# Designing a minibinder for a WXG100 family protein

The target is a WXG100 family type VII secretion target from Bacteroidales.

Target sequence: MASDASVKNVDQLRQFGSNLRIAGDNLTTLFQRLSVQMHQVCEGWNDSKNQAFMADFEEKCRTITQLSEEMQQYSQYIARTCDILDQYRTAR

Starting minibinder sequence: GFKSPEEGVNFLKSIAKELGFGEEKYYESDEEYSDEEIYELLKGDNTEEDYEKIAEALGIPLFIAKAAVLIFQIYYMALKYKENN

Structure prediction before any mutation:
Amino acid sequence: MASDASVKNVDQLRQFGSNLRIAGDNLTTLFQRLSVQMHQVCEGWNDSKNQAFMADFEEKCRTITQLSEEMQQYSQYIARTCDILDQYRTAR
Amino acid sequence: GFKSPEEGVNFLKSIAKELGFGEEKYYESDEEYSDEEIYELLKGDNTEEDYEKIAEALGIPLFIAKAAVLIFQIYYMALKYKENN
Repeated sequence: MASDASVKNVDQLRQFGSNLRIAGDNLTTLFQRLSVQMHQVCEGWNDSKNQAFMADFEEKCRTITQLSEEMQQYSQYIARTCDILDQYRTAR
Repeated sequence: GFKSPEEGVNFLKSIAKELGFGEEKYYESDEEYSDEEIYELLKGDNTEEDYEKIAEALGIPLFIAKAAVLIFQIYYMALKYKENN
């Protein structure tokens, strides 16, 4: 059962985990640019409409931050799983 | 907001592309979604089922769809704010 298909599946899973980590980094970069632009748009406005808008924006920022963290954690889990599977194959 | 559902959906696709998943479908689906259907999902309160529909429509992984929708919604909020002020 340690066939070429088994090796290819681990390699494909490892590649997916790497792509996920890169996507999480890209998400952080996109968010940082958007956050700067949003603060510039709202600069100098201090009425209640601006405060409600900023609260909604901050909530979405927290959600994006959590998602980026989950993507990083899942990428690490995939890498560890792939390392274990590789040890199984090489131990034979 | 956006001038049309097509313009909104194209922007969503551009976000997915910037995340690295917009040039080729990650998987194929028999389900077809109109731009109007996708755009309505983007404007609503999103459930996991809504994210799954968007991921299917674009052929991208689920968490990429979630990320793209969240970025889209922040941009959409900025457009609506600018229109009202």

All structures and binding outcomes here come from computed predictions, and none is measured.

## Helix 4 and the target's leucines

The first mutant, I71->R, has lower predicted affinity than the parent sequence, meaning the best design so far. In binder helix 4, I71 rests against target L27 and L30. With arginine the complex cannot be modelled reliably, probably because these leucines offer a charge no partner.

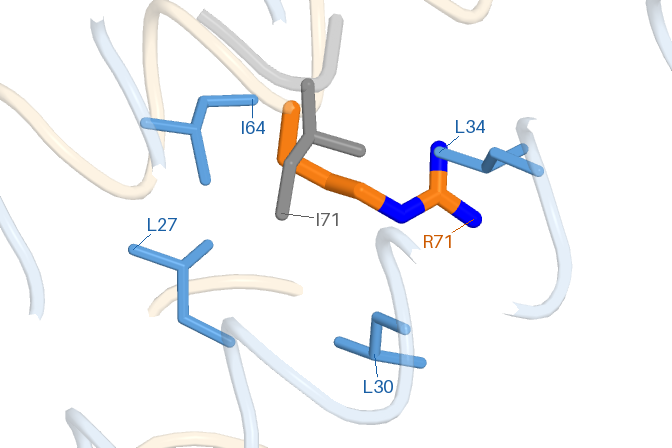
The I71->R change beside target L27, L30, L34 and I64, with the old side chain gray, the new one orange and target residues blue. Each close-up shows one of several predicted models, with close polar atoms joined by dashes; the text counts only contacts that most of the models share.

For I71->W + Y81->M, the computed binding is weaker. Besides I71's leucine contacts, the parent has Y81, farther along helix 4, lying against target W45, N50 and F53 and hydrogen bonding to N50. The mutant has no dependable placement. Tryptophan may be too bulky, but either change could be responsible.

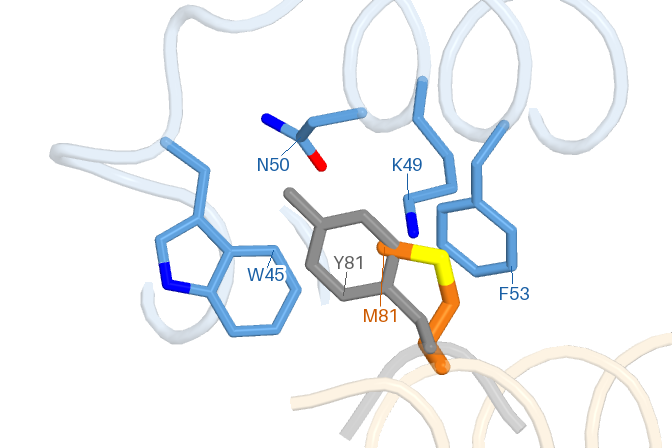
The Y81->M change near target W45, K49, N50 and F53.

Turning to A67->G, the prediction is favorable, and the change is kept. Alanine in helix 4 packs against target L27, whereas glycine only grazes L27 and L67. These contacts do not explain the gain, though removing a methyl group might let the helix settle closer.

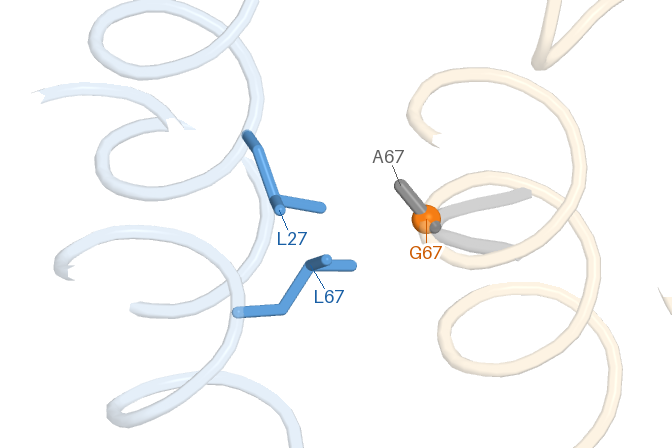
The A67->G change beside target L27 and L67.

The E52->K + F63->L mutant seems, in the model, to bind more strongly than its parent, and both changes carry forward. Position 52, in helix 3, makes no lasting target contact with either residue. In helix 4, F63 touches target L20, L67, M71 and Y74, while leucine touches E70 and M71. The smaller side chain may fit more easily, but the altered charge at 52 could also contribute.

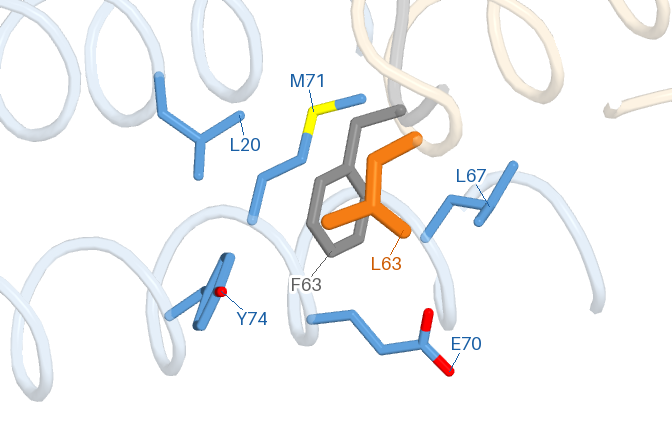
The F63->L change among target L20, L67, E70, M71 and Y74.

Should the binder carry I64->K, its affinity is expected to fall sharply. This helix 4 isoleucine only brushes target L20, A23 and M71, yet lysine leaves no trustworthy model of the complex. Even a lightly touching position may be too enclosed by nonpolar groups to accept a charge.

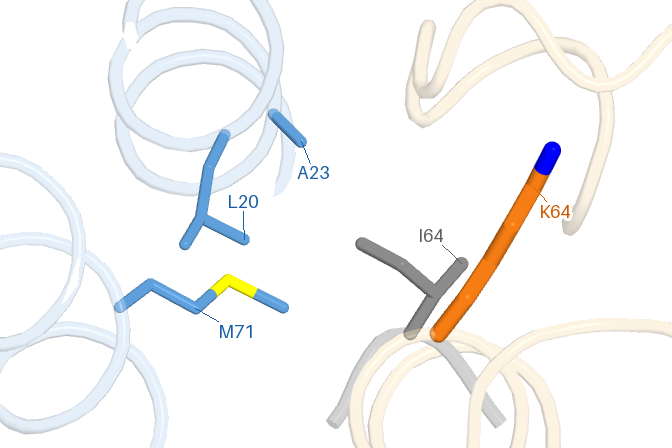
The I64->K change near target L20, A23 and M71.

## Helix 1, the neighboring loop and helix 4

With Y26->H + Y81->I, predicted affinity is essentially flat, so the parent stays. Histidine in the binder loop gives up tyrosine's contact with target F16. Isoleucine at 81 preserves packing against target V41, W45 and F53, and binder L70 gains a contact with target K60. Position 81 apparently can manage without an aromatic ring.

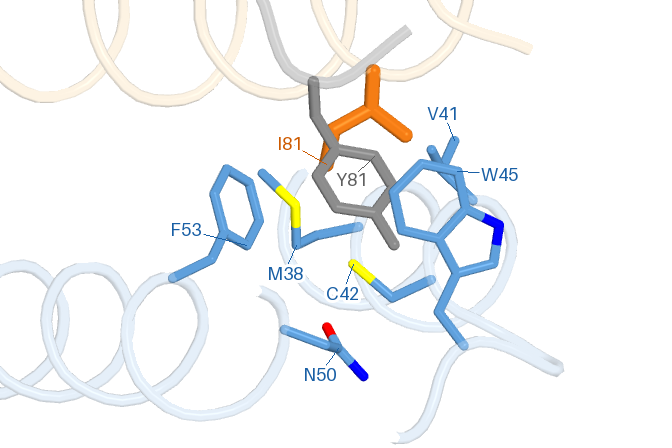
The Y81->I change near target V41, W45 and F53.

The calculation for L19->A + I71->H gives much weaker binding. In the parent, L19 of helix 1 lies against target N26 and L27, and I71 now reaches L27, L30, F31 and L34. The mutant cannot be placed with confidence. Shrinking one side chain and making the other polar plausibly undermines this shared hydrophobic patch, though their effects cannot be separated.

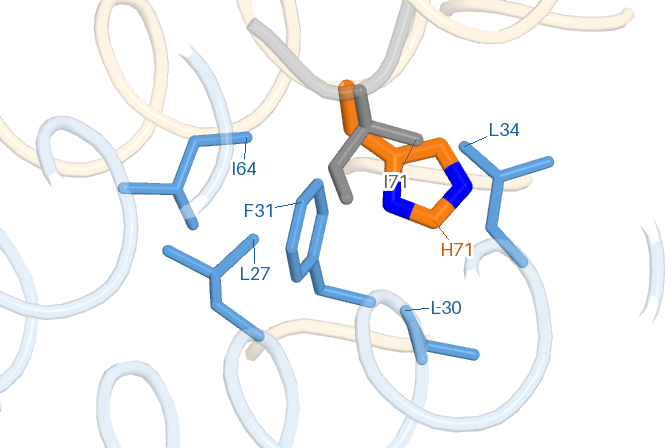
The I71->H change among target L27, L30, F31 and L34.

For E18->D + L70->K, the modelled verdict is unfavorable. The shorter aspartate in helix 1 retains a backbone hydrogen bond to target N26 but loses packing on L30 and a salt bridge to R33. Lysine in helix 4 keeps leucine's contacts with target T63, I64 and L67, while binder A78 loses target M38. Reduced reach at 18 and added charge at 70 are both possible causes.

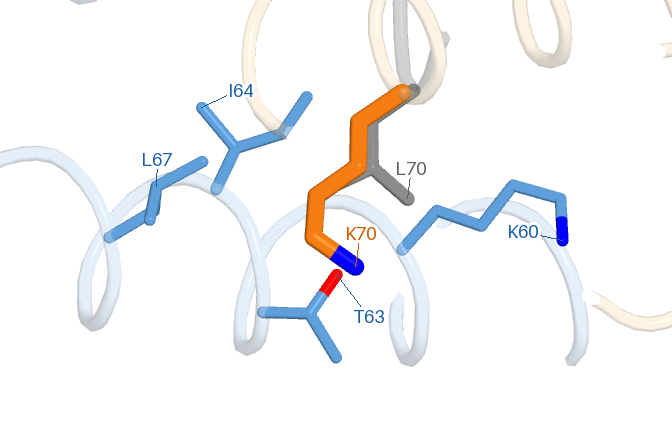
The L70->K change near target K60, T63, I64 and L67.

Predicted binding strength for L19->H is far below the parent's. Leucine's packing on target N26 and L27 gives way to an uncertain arrangement of the two chains. This single change shows that position 19 is sensitive, presumably because a flat, polar ring substitutes poorly for an aliphatic side chain.

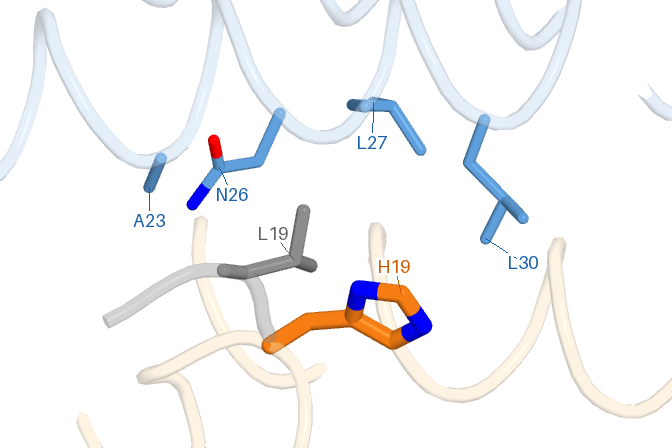
The L19->H change beside target A23, N26, L27 and L30.

If the binder takes L19->V + Q73->L, its expected affinity drops steeply. Valine still touches target L27, adds A23, and exchanges packing on N26 for a backbone hydrogen bond. Leucine at 73, in helix 4, packs on target K60, which glutamine only skims, and binder F21 loses target A23. Valine's shorter, branched shape may disturb the neighboring loop, but the contacts do not clearly explain so large a loss.

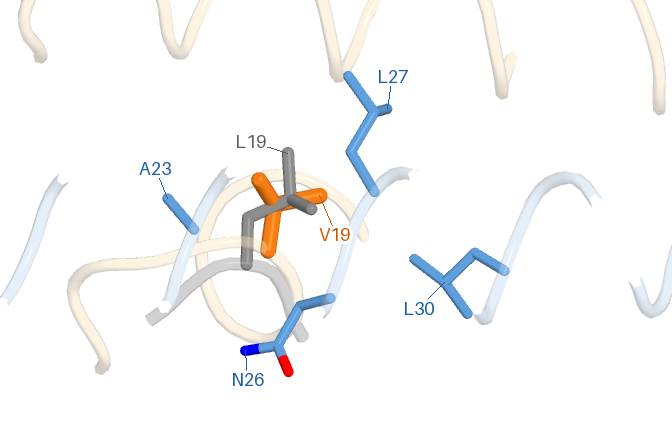
The L19->V change beside target A23, N26, L27 and L30.

The F21->M mutant registers a decline in predicted affinity. From the binder loop, phenylalanine covers target F16, N19 and A23, whereas methionine makes only a glancing contact with N19. Binder Y81 gains target N50, but binder Y26 and A78 lose target F16 and M38, respectively. A flexible chain seems a poor replacement for the broad ring.

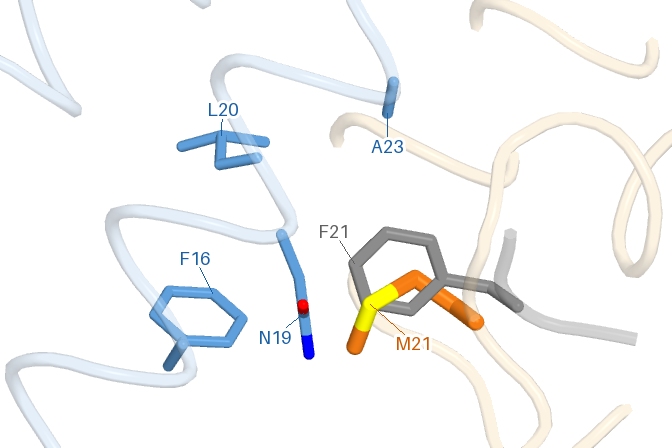
The F21->M change near target F16, N19, L20 and A23.

Computed binding for F21->A is weaker. Alanine holds none of the ring's contacts, and although binder I64 gains target A23, binder A78 again loses target M38. Together, the two substitutions suggest that this patch needs phenylalanine's size and shape as well as its hydrophobicity.

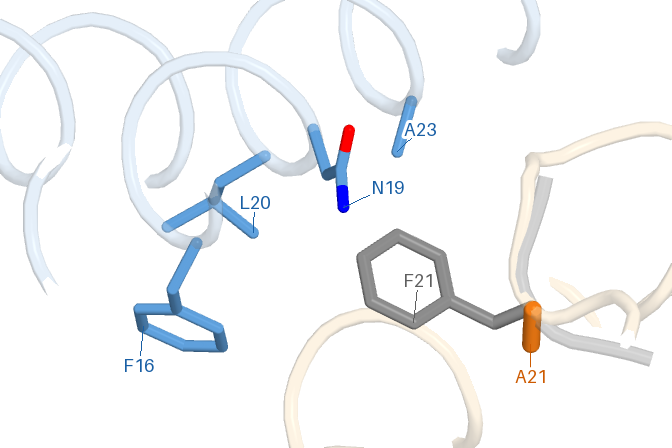
The F21->A change near target F16, N19, L20 and A23.

## Along the face of helix 4

The prediction for I64->F + K66->I is strongly unfavorable. In the parent, I64 lightly touches target L20, A23 and M71, and K66 lies against target L67. No reliable complex emerges for the mutant. Taken with the lysine result, this suggests that position 64 tolerates neither charge nor bulk, although the change at 66 may be responsible here.

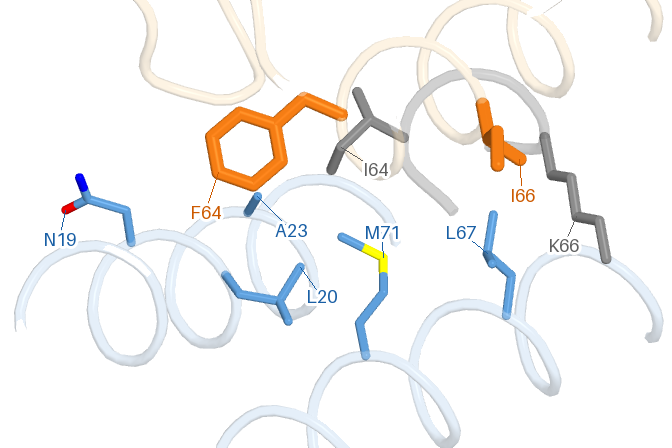
The I64->F + K66->I changes near target L20, A23, L67 and M71.

Modelled binding for Y81->F + N85->Q is about level with the parent's, so neither change is kept. Phenylalanine retains target V41 and F53 and exchanges W45 for C42 and N50. At the binder's C-terminus, glutamine packs on target W45 in place of asparagine's hydrogen bond to K49. These trades appear to balance.

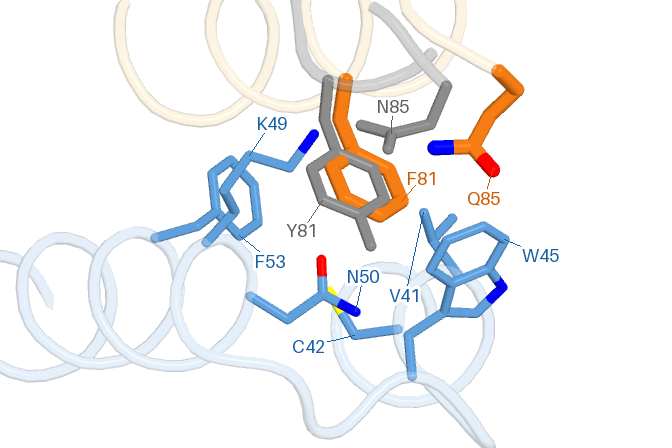
The Y81->F + N85->Q changes near target V41, C42, W45, K49, N50 and F53.

With L70->T, affinity is predicted to rise, and this mutant becomes the parent. Threonine keeps target T63 and I64 and trades L67 for K60, while binder I71 gains target I64. A smaller, partly polar residue may suit this mixed surface and let its neighbor pack closer.

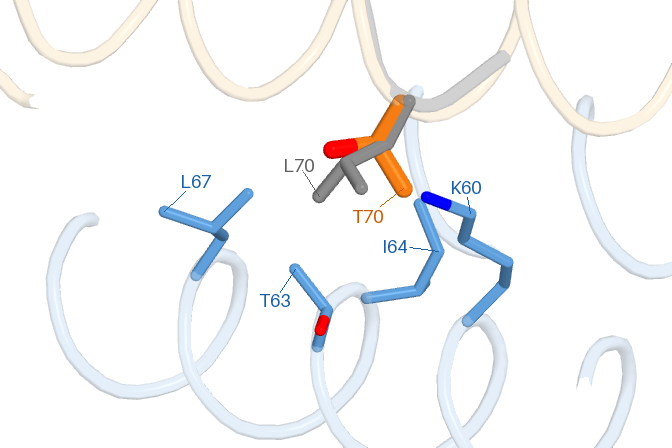
The L70->T change beside target K60, T63, I64 and L67.

For T70->N + I74->V, predicted affinity hardly moves, and the parent stands. Asparagine hydrogen bonds to target K60 and touches I64 and L67, giving up T63. Valine retains target L34, F57 and K60 but no longer reaches F31. Binder I71 also loses target I64, and binder M77 loses K60. The new hydrogen bond may offset the reduced packing.

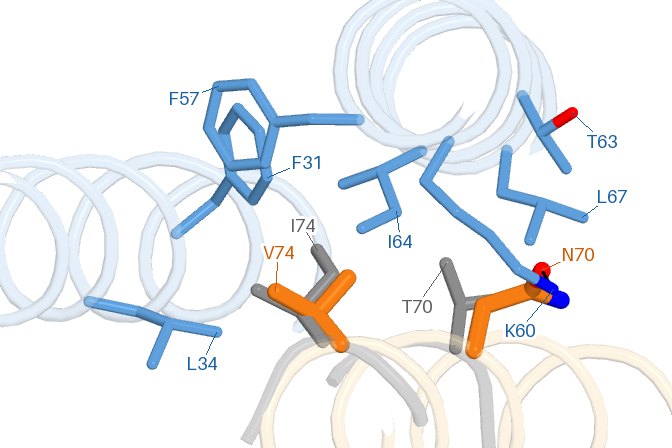
The T70->N + I74->V changes near target F31, L34, F57, K60 and I64.

The A78->L + Y81->I mutant is computed to bind more tightly, and both changes are retained. Alanine touches only target M38, while leucine also reaches Q37 and V41. Isoleucine keeps target V41 and F53 and gains W45, giving up tyrosine's packing and hydrogen bond with N50. Binder Q73 loses a hydrogen bond to target K60. Leucine plausibly fills spare room, but it is never tested alone.

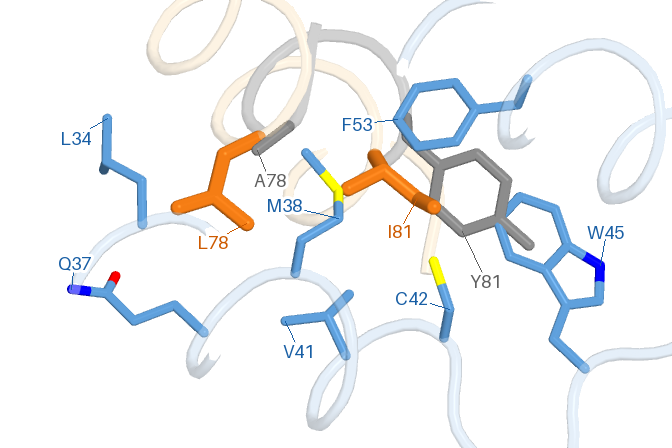
The A78->L + Y81->I changes near target Q37, M38, V41, W45 and F53.

For L19->E, the predicted outcome is highly unfavorable. In helix 1, leucine now packs on target A23, N26 and L27, and glutamate leaves the binder without a credible placement. Burying a carboxylate here is probably costly, consistent with the losses in every mutant that replaces L19.

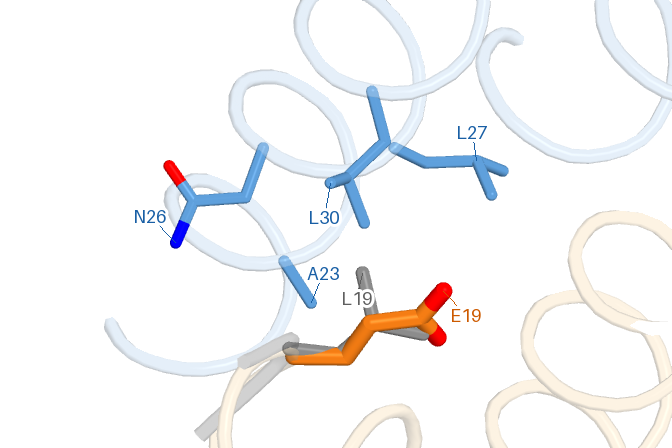
The L19->E mutant laid onto the earlier design's pose, beside target A23, N26, L27 and L30.

## What the target wants

The best design carries E52->K + F63->L + A67->G + L70->T + A78->L + Y81->I. Its interface is modelled with confidence, and its predicted binding is far stronger than the starting design's.

Best sequence: GFKSPEEGVNFLKSIAKELGFGEEKYYESDEEYSDEEIYELLKGDNTEEDYKKIAEALGIPLLIAKGAVTIFQIYYMLLKIKENN

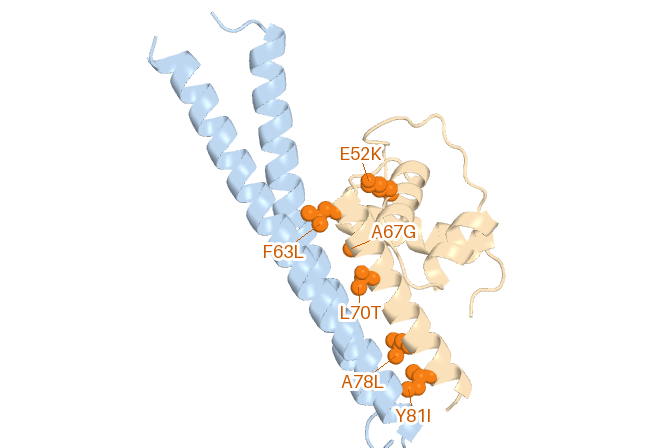
The whole final complex, with the target pale blue, the binder pale orange and side chains that differ from the start as orange spheres.

The predictions favor a largely hydrophobic binder face with closely matched side chain sizes. Binder L19 and I71 meet around target L27, F21 covers target F16, N19 and A23, and I64 sits against target L20 and M71. Farther along helix 4, I74 and M77 cover target F31, L34, F53 and F57, while L78 and I81 extend the packing to target M38, V41 and W45.

Smaller residues are favored elsewhere on that helix: glycine at 67, threonine at 70 and, less certainly, leucine at 63. Position 81 appears to accept aromatic or aliphatic side chains. The predictions argue against charge at binder positions 19, 64 and 71 and against giving up the ring at 21. Mutants with paired changes also suggest caution about shortening L19 or E18, or putting large rings at 64 or 71.